# Designing a minibinder against SpoVG

The site on the bacterial putative septation protein SpoVG poses a mixed chemical problem. Exposed backbone groups need hydrogen-bond partners, while the hydrophobic side chains beside them lie among charged ones. A binder has to accommodate all three on one surface.

Target sequence: MEITEIKIYPINQDQLKAYVTITLDNCFVIRDLKIIQGDRRLFVAMPNKKDKKGIFRDIVHPINADTRNMIEQAVLTRYYAILTENPEELRAEAP

Starting minibinder, 63 residues: GFEMSMRFFIPEGMSIDDAVDKVYEFMEKYMKKNGIKEAFVSVYRESDNVLDVYLYVPPDGLQ

Computed backbone of the complex, before any changes:
């Protein structure tokens, strides 16, 4: 499995830094990933839905930790590159 | 907010789906006990018998 495209839509609303869309193997699109500022680091939240008990549970997600780490690293690397190249990023439209 | 990582061992003979359900049940109780009203909870398979669990509580997620 290969990430063939990463689209990042910076929004910079407090902890929510960006919306993300990724394409896998040039044939499958996942929208509504998010880059979130945690206390110690940025992390990538998968598409999720809040359940009635207050848990934001992932609805589209990697099964194993290696794949989760690969996706997160790829997305964050792209995000940092964008911030370095264009400090004034284009405003993203809501997904 | 705060973040935490945990590891859960899958009992012999339990399916992954049942183990994941038990992780979410544990996290519900943990959140209630610690005054957490909302949190991101992600569960990933580390190995055949281990689940990695990541918890992030946003600033608005506390009582």
């Amino acid at each position: 499995m290969e990430i063939t495209e990463i689209k990042i839509y910076p929004i910079n609303q407090d902890q929510l830094k960006a919306y993300v869309t990724i394409t896998l193997d040039n044939c499958f699109v996942i929208r509504d990933l998010k880059i979130i500022q945690g206390d110690r680091r940025l992390f990538v939240a998968m598409p999720n839905k809040k359940d009635k008990k207050g848990i934001f549970r992932d609805i589209v997600h990697p099964i194993n930790a290696d794949t989760r780490n690969m996706i997160e690293q790829a997305v964050l690397t792209r995000y940092y590159a964008i911030l370095t190249e264009n400090p004034e990023e284009l405003r993203a439209e809501a997904p | 907010g705060f973040e935490m990582s945990m590891r859960f061992f899958i009992p012999e003979g339990m399916s992954i789906d049942d183990a994941v359900d038990k992780v979410y049940e544990f996290m519900e109780k943990y959140m209630k006990k610690n005054g957490i009203k909302e949190a991101f909870v992600s569960v990933y398979r580390e190995s055949d018998n281990v689940l990695d669990v990541y918890l992030y509580v946003p600033p608005d997620g506390l009582q």

The binder's second strand makes backbone hydrogen bonds to the target, with its first helix and its first and third strands adding contacts. Each mutant is made from the best design so far, called the parent, and compared with it. Edited residues always belong to the binder. All structures and effects here come from computational prediction, and none has been confirmed by experiment.

## The second strand and its approach loop

The first mutant has methionine in place of Lys37, a loop residue that only grazes target Lys53 and Gly54. Predicted binding is essentially unchanged, and the starting design remains the parent. Methionine is just as peripheral, which probably explains the tolerance. Elsewhere, binder Tyr56 loses its hydrogen bond to the backbone of target Gln37.

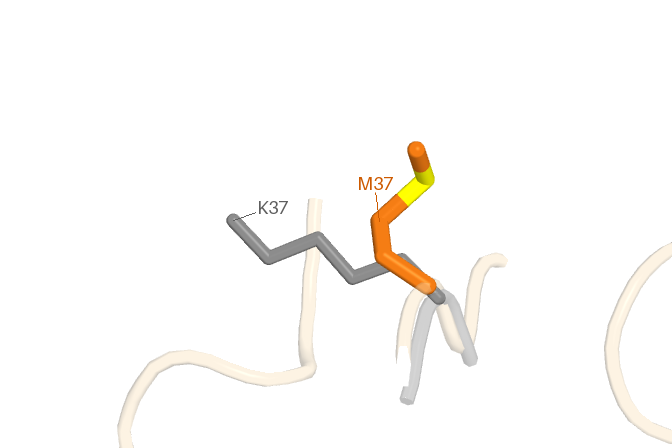
Methionine (new, orange) in place of Lys37 (old, gray), with no target residue near enough to appear in the blue used for the target. The close-ups each come from a single predicted structure, whose polar contacts are dashed; only those that persist from model to model count as bonds in the text.

Lysine in place of Tyr44 removes a second-strand ring that rests against target Pro62, Ala65 and Arg68. The predicted effect is negative. No reliable bound arrangement emerges, but a plausible reason is that lysine gives up a broad packing surface and brings positive charge toward the target's arginine.

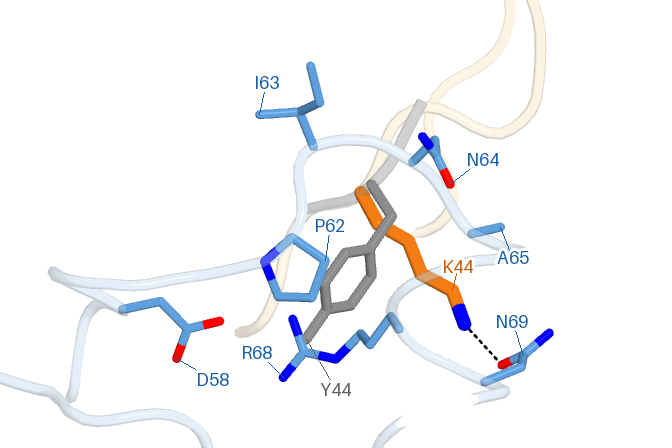
Lysine in place of Tyr44, with target Asp58, Pro62, Ala65 and Arg68.

The next mutant combines methionine in place of Val41, glutamate in place of Asp52 and methionine in place of Tyr54. Val41 touches target Ile55 and pairs its backbone with target Phe56. On the third strand, Asp52 brushes target Ala65 and Tyr54 lies against target Phe43. Predicted binding is reduced, and the complex cannot be modelled with confidence. Losing a strand-favoring valine or a ring could be responsible, but the edits cannot be separated.

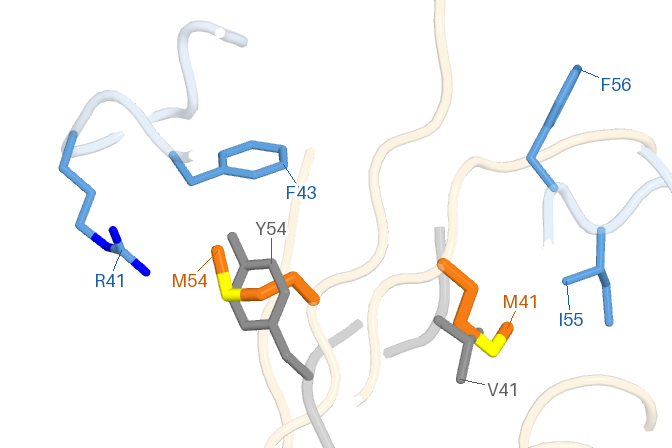
Methionines in place of Val41 and Tyr54, with target Arg41, Phe43, Ile55 and Phe56.

## The helix face

Tyrosine in place of Met31 alters a first-helix residue that leans on target Ile55. The predicted effect is strongly negative, with no dependable placement of the binder. A bulky, rigid ring may not fit a space to which flexible methionine adapts.

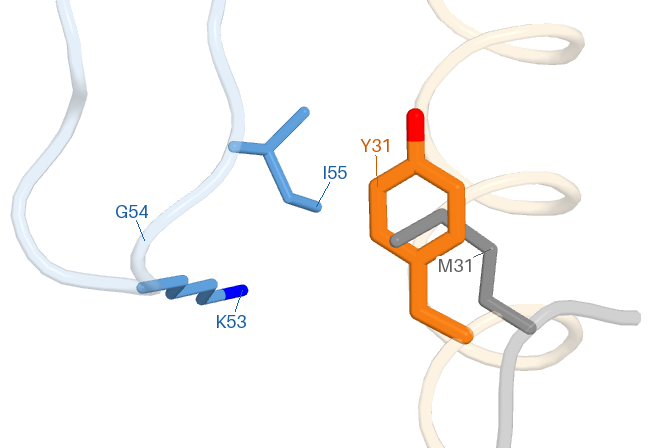
Tyrosine in place of Met31, with target Lys53, Gly54 and Ile55.

On the same helix, lysine in place of Tyr24 replaces a ring that contacts target Ile55 and Arg57. Predicted binding is greatly reduced, and the new contacts are uncertain. Lysine probably covers the isoleucine poorly and may also repel the arginine.

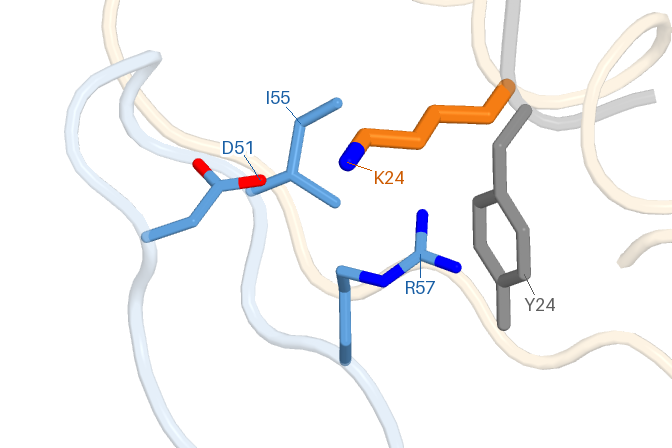
Lysine in place of Tyr24, with target Asp51, Ile55 and Arg57.

## The amino terminus and the pairing strand

Aspartate in place of Glu3 shortens a first-strand side chain that hydrogen-bonds to the backbone of target Asp39. The predicted effect is neutral, and the edit is not kept. Aspartate preserves the bond, and its closeness to the like charge of target Asp39 seems to cost little.

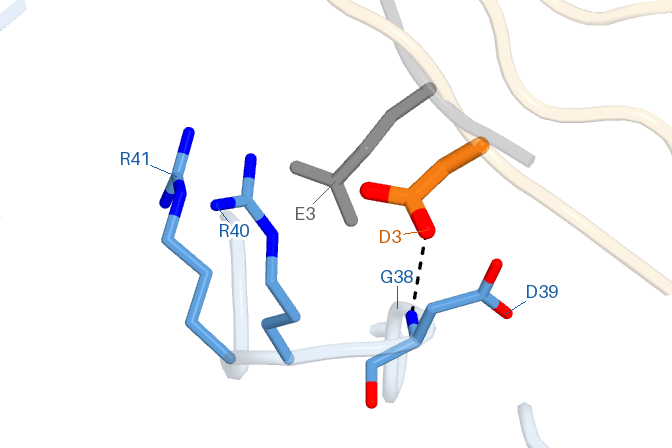
Aspartate in place of Glu3, with target Gly38, Asp39, Arg40 and Arg41.

Another mutant carries proline in place of Asp21, tryptophan in place of Tyr44 and valine in place of Arg45. Asp21, in the helix, skims target Arg57, and Tyr44 covers target Pro62, Ala65 and Arg68. Arg45 lies against target Asn64 and pairs its backbone with target Ile63 and Ala65. Predicted binding is about the same, so the parent stays.

Proline makes no lasting contact, tryptophan meets target Asn64, Ala65 and Arg68, and valine keeps the backbone bonds. Another aromatic residue thus appears acceptable at position 44, although the edits could offset one another.

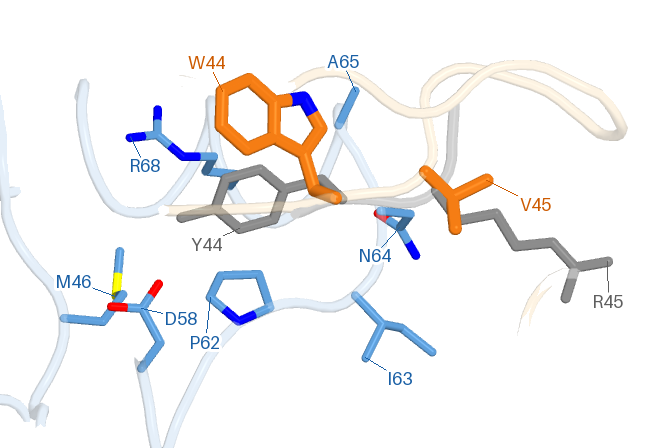
Tryptophan in place of Tyr44 and valine in place of Arg45, with target Pro62 through Ala65 and Arg68.

Alanine in place of Glu46 trims a second-strand residue that scarcely reaches target Ala65. This leaves predicted binding unchanged and is not adopted. Alanine has no consistent target contact, suggesting that the position contributes little.

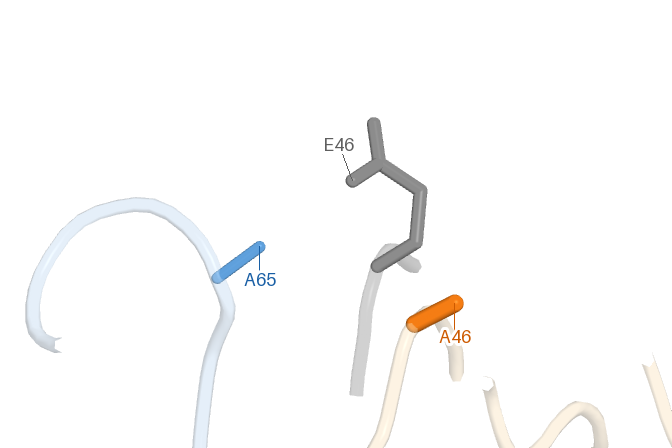
Alanine in place of Glu46, with target Ala65.

Next come aspartate in place of Glu38, isoleucine in place of Phe40 and arginine in place of Tyr44, all together. Loop residue Glu38 forms a salt bridge with target Lys50 and touches target Phe56. Phe40 contacts target Ile36, Asn48 and Phe56, while Tyr44 meets target Pro62, Ala65 and Arg68. The predicted effect is negative, and no trustworthy complex results. Arginine may repeat the difficulty of lysine at position 44, and aspartate may be too short for the salt bridge, but neither edit is isolated.

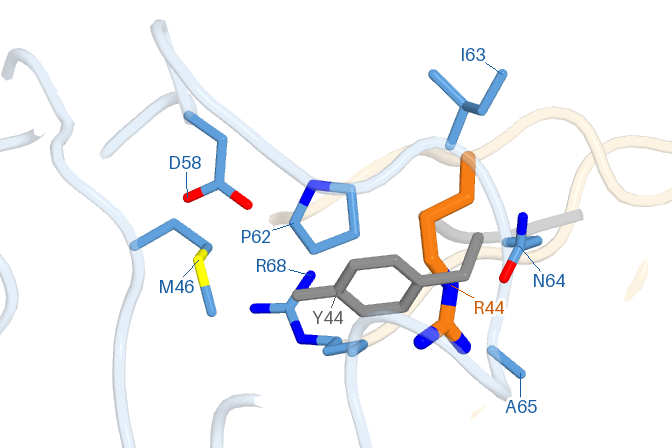
Arginine in place of Tyr44, with target Asp58, Pro62, Ala65 and Arg68.

Arginine in place of Ala39 changes a second-strand residue whose backbone bonds to target Gly54 and Phe56. Predicted binding is sharply reduced, and the binder's position becomes uncertain. The long, charged side chain may crowd a spot where the two backbones need to approach closely.

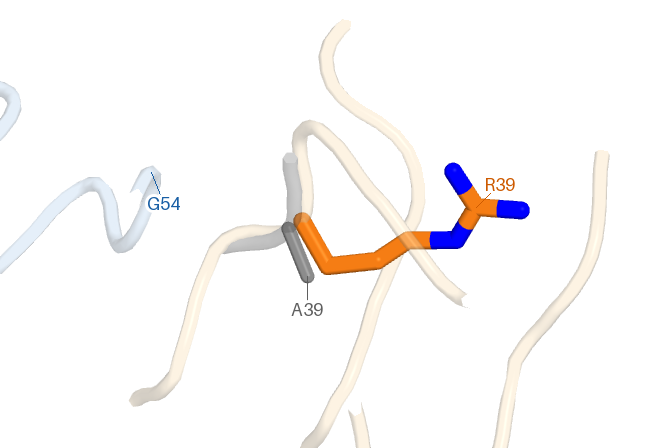
Arginine in place of Ala39 near target Gly54, with the mutant laid onto the parent's pose.

Methionine in place of Glu3 removes the carboxylate that bonds to the backbone of target Asp39. The predicted effect is neutral, and the parent is retained. Methionine now touches target Phe43, while binder Tyr54 loses that contact and binder Tyr44 loses target Ala65. The gain and losses may roughly cancel.

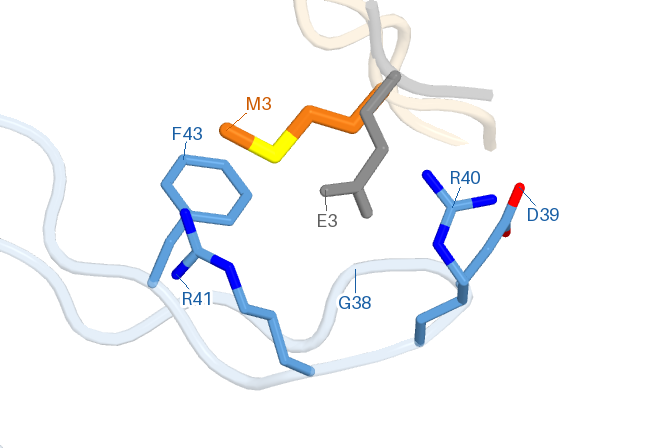
Methionine in place of Glu3, with target Asp39, Arg41 and Phe43.

Asparagine in place of Gly1 adds a side chain at the amino terminus, which lightly touches target Asp39. Predicted binding is unchanged, so glycine stays. Asparagine hydrogen-bonds to that aspartate, but the backbone of binder Phe2 stops doing so, apparently an even exchange.

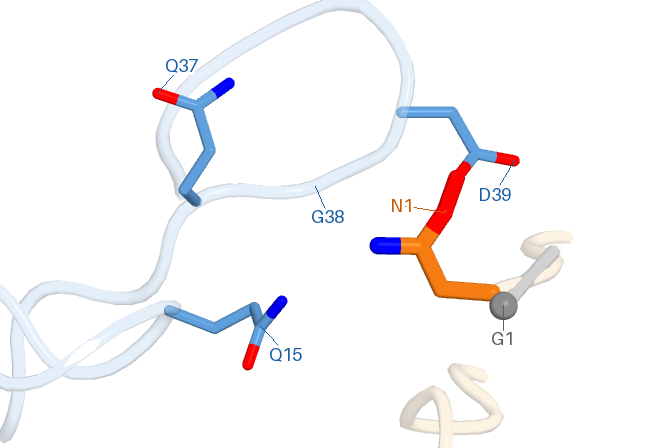
Asparagine in place of Gly1, with target Gln15, Gln37, Gly38 and Asp39.

Asparagine in place of Arg45 alters the residue that contacts target Asn64 and pairs with the backbone of target Ile63 and Ala65. The predicted effect is neutral, and the parent stands. Asparagine only brushes those residues, and binder Tyr44 loses its contact with target Ala65. The contacts do not explain why these losses cost so little.

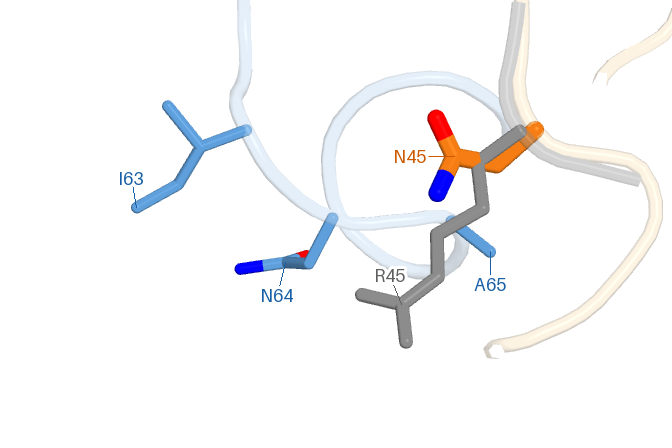
Asparagine in place of Arg45 near target Ile63, Asn64 and Ala65, with the parent laid onto the mutant's pose.

## The sheet face and the neighboring helix

Isoleucine in place of Phe40, now alone, replaces the second-strand ring that contacts target Ile36, Asn48 and Phe56. Predicted binding is improved, and this mutant becomes the parent. Isoleucine retains only the contact with target Phe56, so added contact is not the explanation. Its beta-branched side chain favors strand geometry and may steady the pairing backbone. The earlier loss with this edit therefore probably arose from its companions.

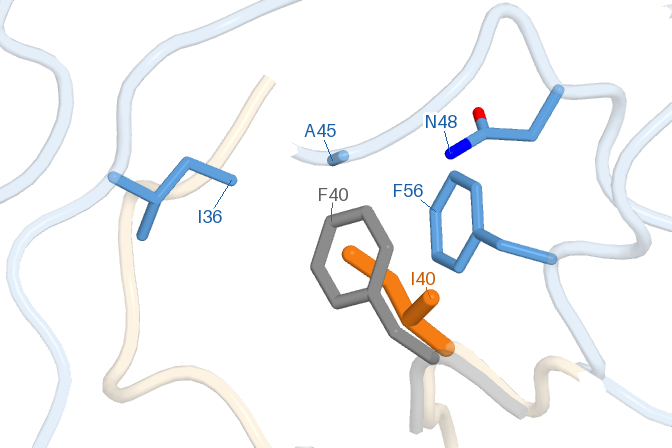
Isoleucine in place of Phe40, with target Ile36, Ala45, Asn48 and Phe56.

Histidine in place of Tyr54 changes the third-strand ring lying against target Phe43. The predicted effect is positive, and the edit joins Ile40 in the parent. Histidine keeps the ring contact, while binder Glu3 gains a salt bridge with target Arg41. The smaller ring may leave room for that pair to form.

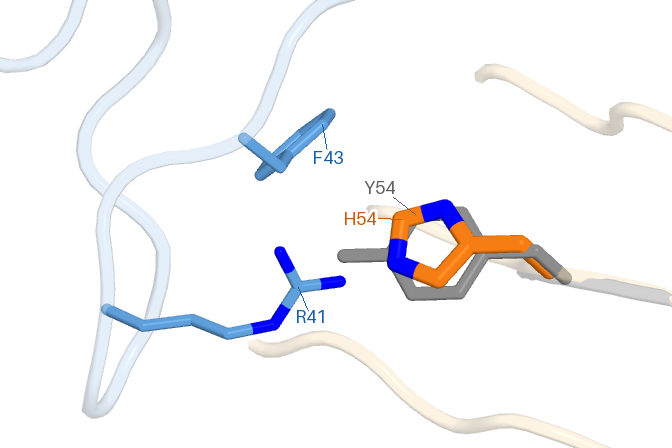
Histidine in place of Tyr54, with target Arg41 and Phe43.

The next mutant has tyrosine in place of Phe2, aspartate in place of Ser5 and glutamine in place of Arg45. In the parent's first strand, Phe2 only grazes target Asp39 and Ser5 has no persistent contact. Arg45 pairs with the backbone of target Ile63 and Ala65. Predicted binding is improved, and all three edits are carried forward.

Contacts at the edited positions stay the same, but binder Glu3 now also nestles against target Gly38 and Phe43. The first strand may sit more favorably, though no single edit can be credited.

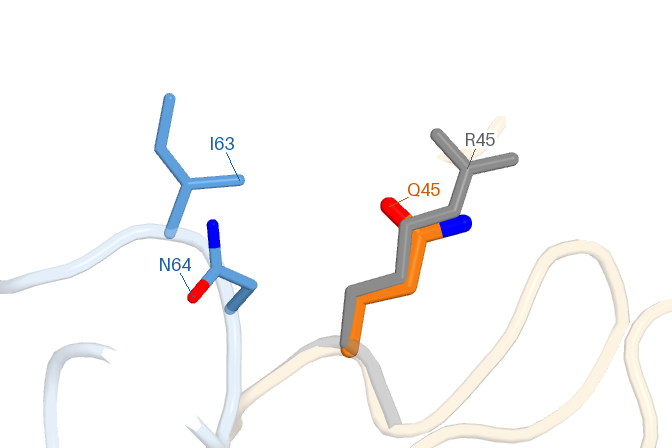
Glutamine in place of Arg45, with target Ile63 and Asn64.

Glutamate in place of Tyr44 replaces a side chain that, in this parent, hydrogen-bonds to target Asp58 besides covering target Pro62, Ala65 and Arg68. The predicted effect is negative, so tyrosine stays. Glutamate forms a salt bridge with target Arg68 and touches target Ile63 through Ala65, but it loses the proline contact and sits near the like charge of target Asp58. Since either charge fares poorly here, the ring itself probably matters.

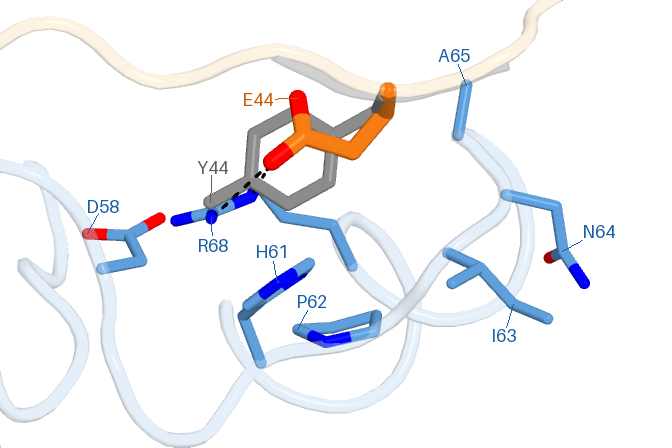
Glutamate in place of Tyr44, with target Asp58, Pro62, Ala65 and Arg68.

Isoleucine in place of Met31 puts a branched side chain at the helix position touching target Ile55. Predicted binding is reduced, and the edit is dropped. That contact survives, but binder Glu28 moves against target Ile55 and near the like charge of target Asp51. Binder Glu3 trades its salt bridge with target Arg41 for contact with target Asp39, and binder Glu38 loses its packing against target Lys50. Together with the tyrosine result, this suggests a need for a slender, flexible side chain.

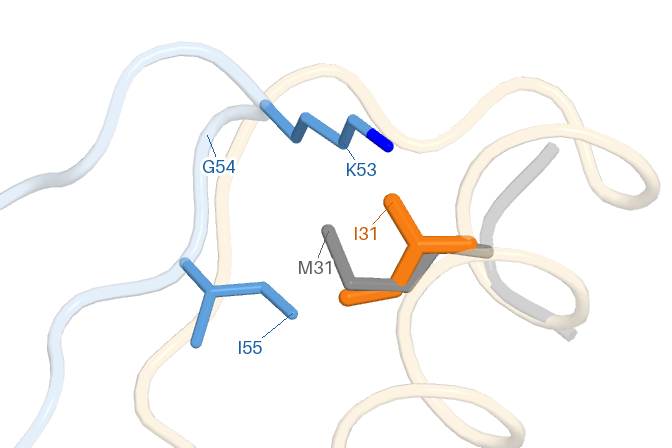
Isoleucine in place of Met31, with target Lys53, Gly54 and Ile55.

## The interface as a whole

The best design carries Tyr2, Asp5, Ile40, Gln45 and His54. Its predicted binding is greatly improved over the start, and its interface is modelled with confidence.

Final sequence: GYEMDMRFFIPEGMSIDDAVDKVYEFMEKYMKKNGIKEAIVSVYQESDNVLDVHLYVPPDGLQ

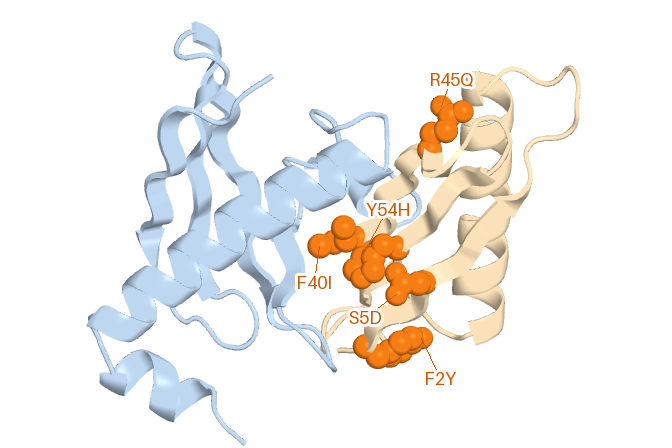
The final complex, with the target pale blue, the binder pale orange and side chains that differ from the start as orange spheres.

The predictions favor a binder strand that pairs with the target's backbone through positions 39, 41 and 45. They prefer small alanine at 39, isoleucine over phenylalanine at 40 and an aromatic ring at 44, while position 45 accepts varied side chains. On the helix, aromatic Tyr24 and flexible Met31 cover target Ile55, and on the third strand compact His54 suits target Phe43. Binder glutamates 3, 28 and 38 form modelled salt bridges with target Arg41, Lys53 and Lys50, respectively, although their separate worth is not established.

The predictions disfavor lysine at binder position 24, a bulky ring or beta branching at 31, arginine at 39 and either charge at 44, even when it brings a salt bridge. The edits tried at peripheral positions 1, 37 and 46 make little predicted difference.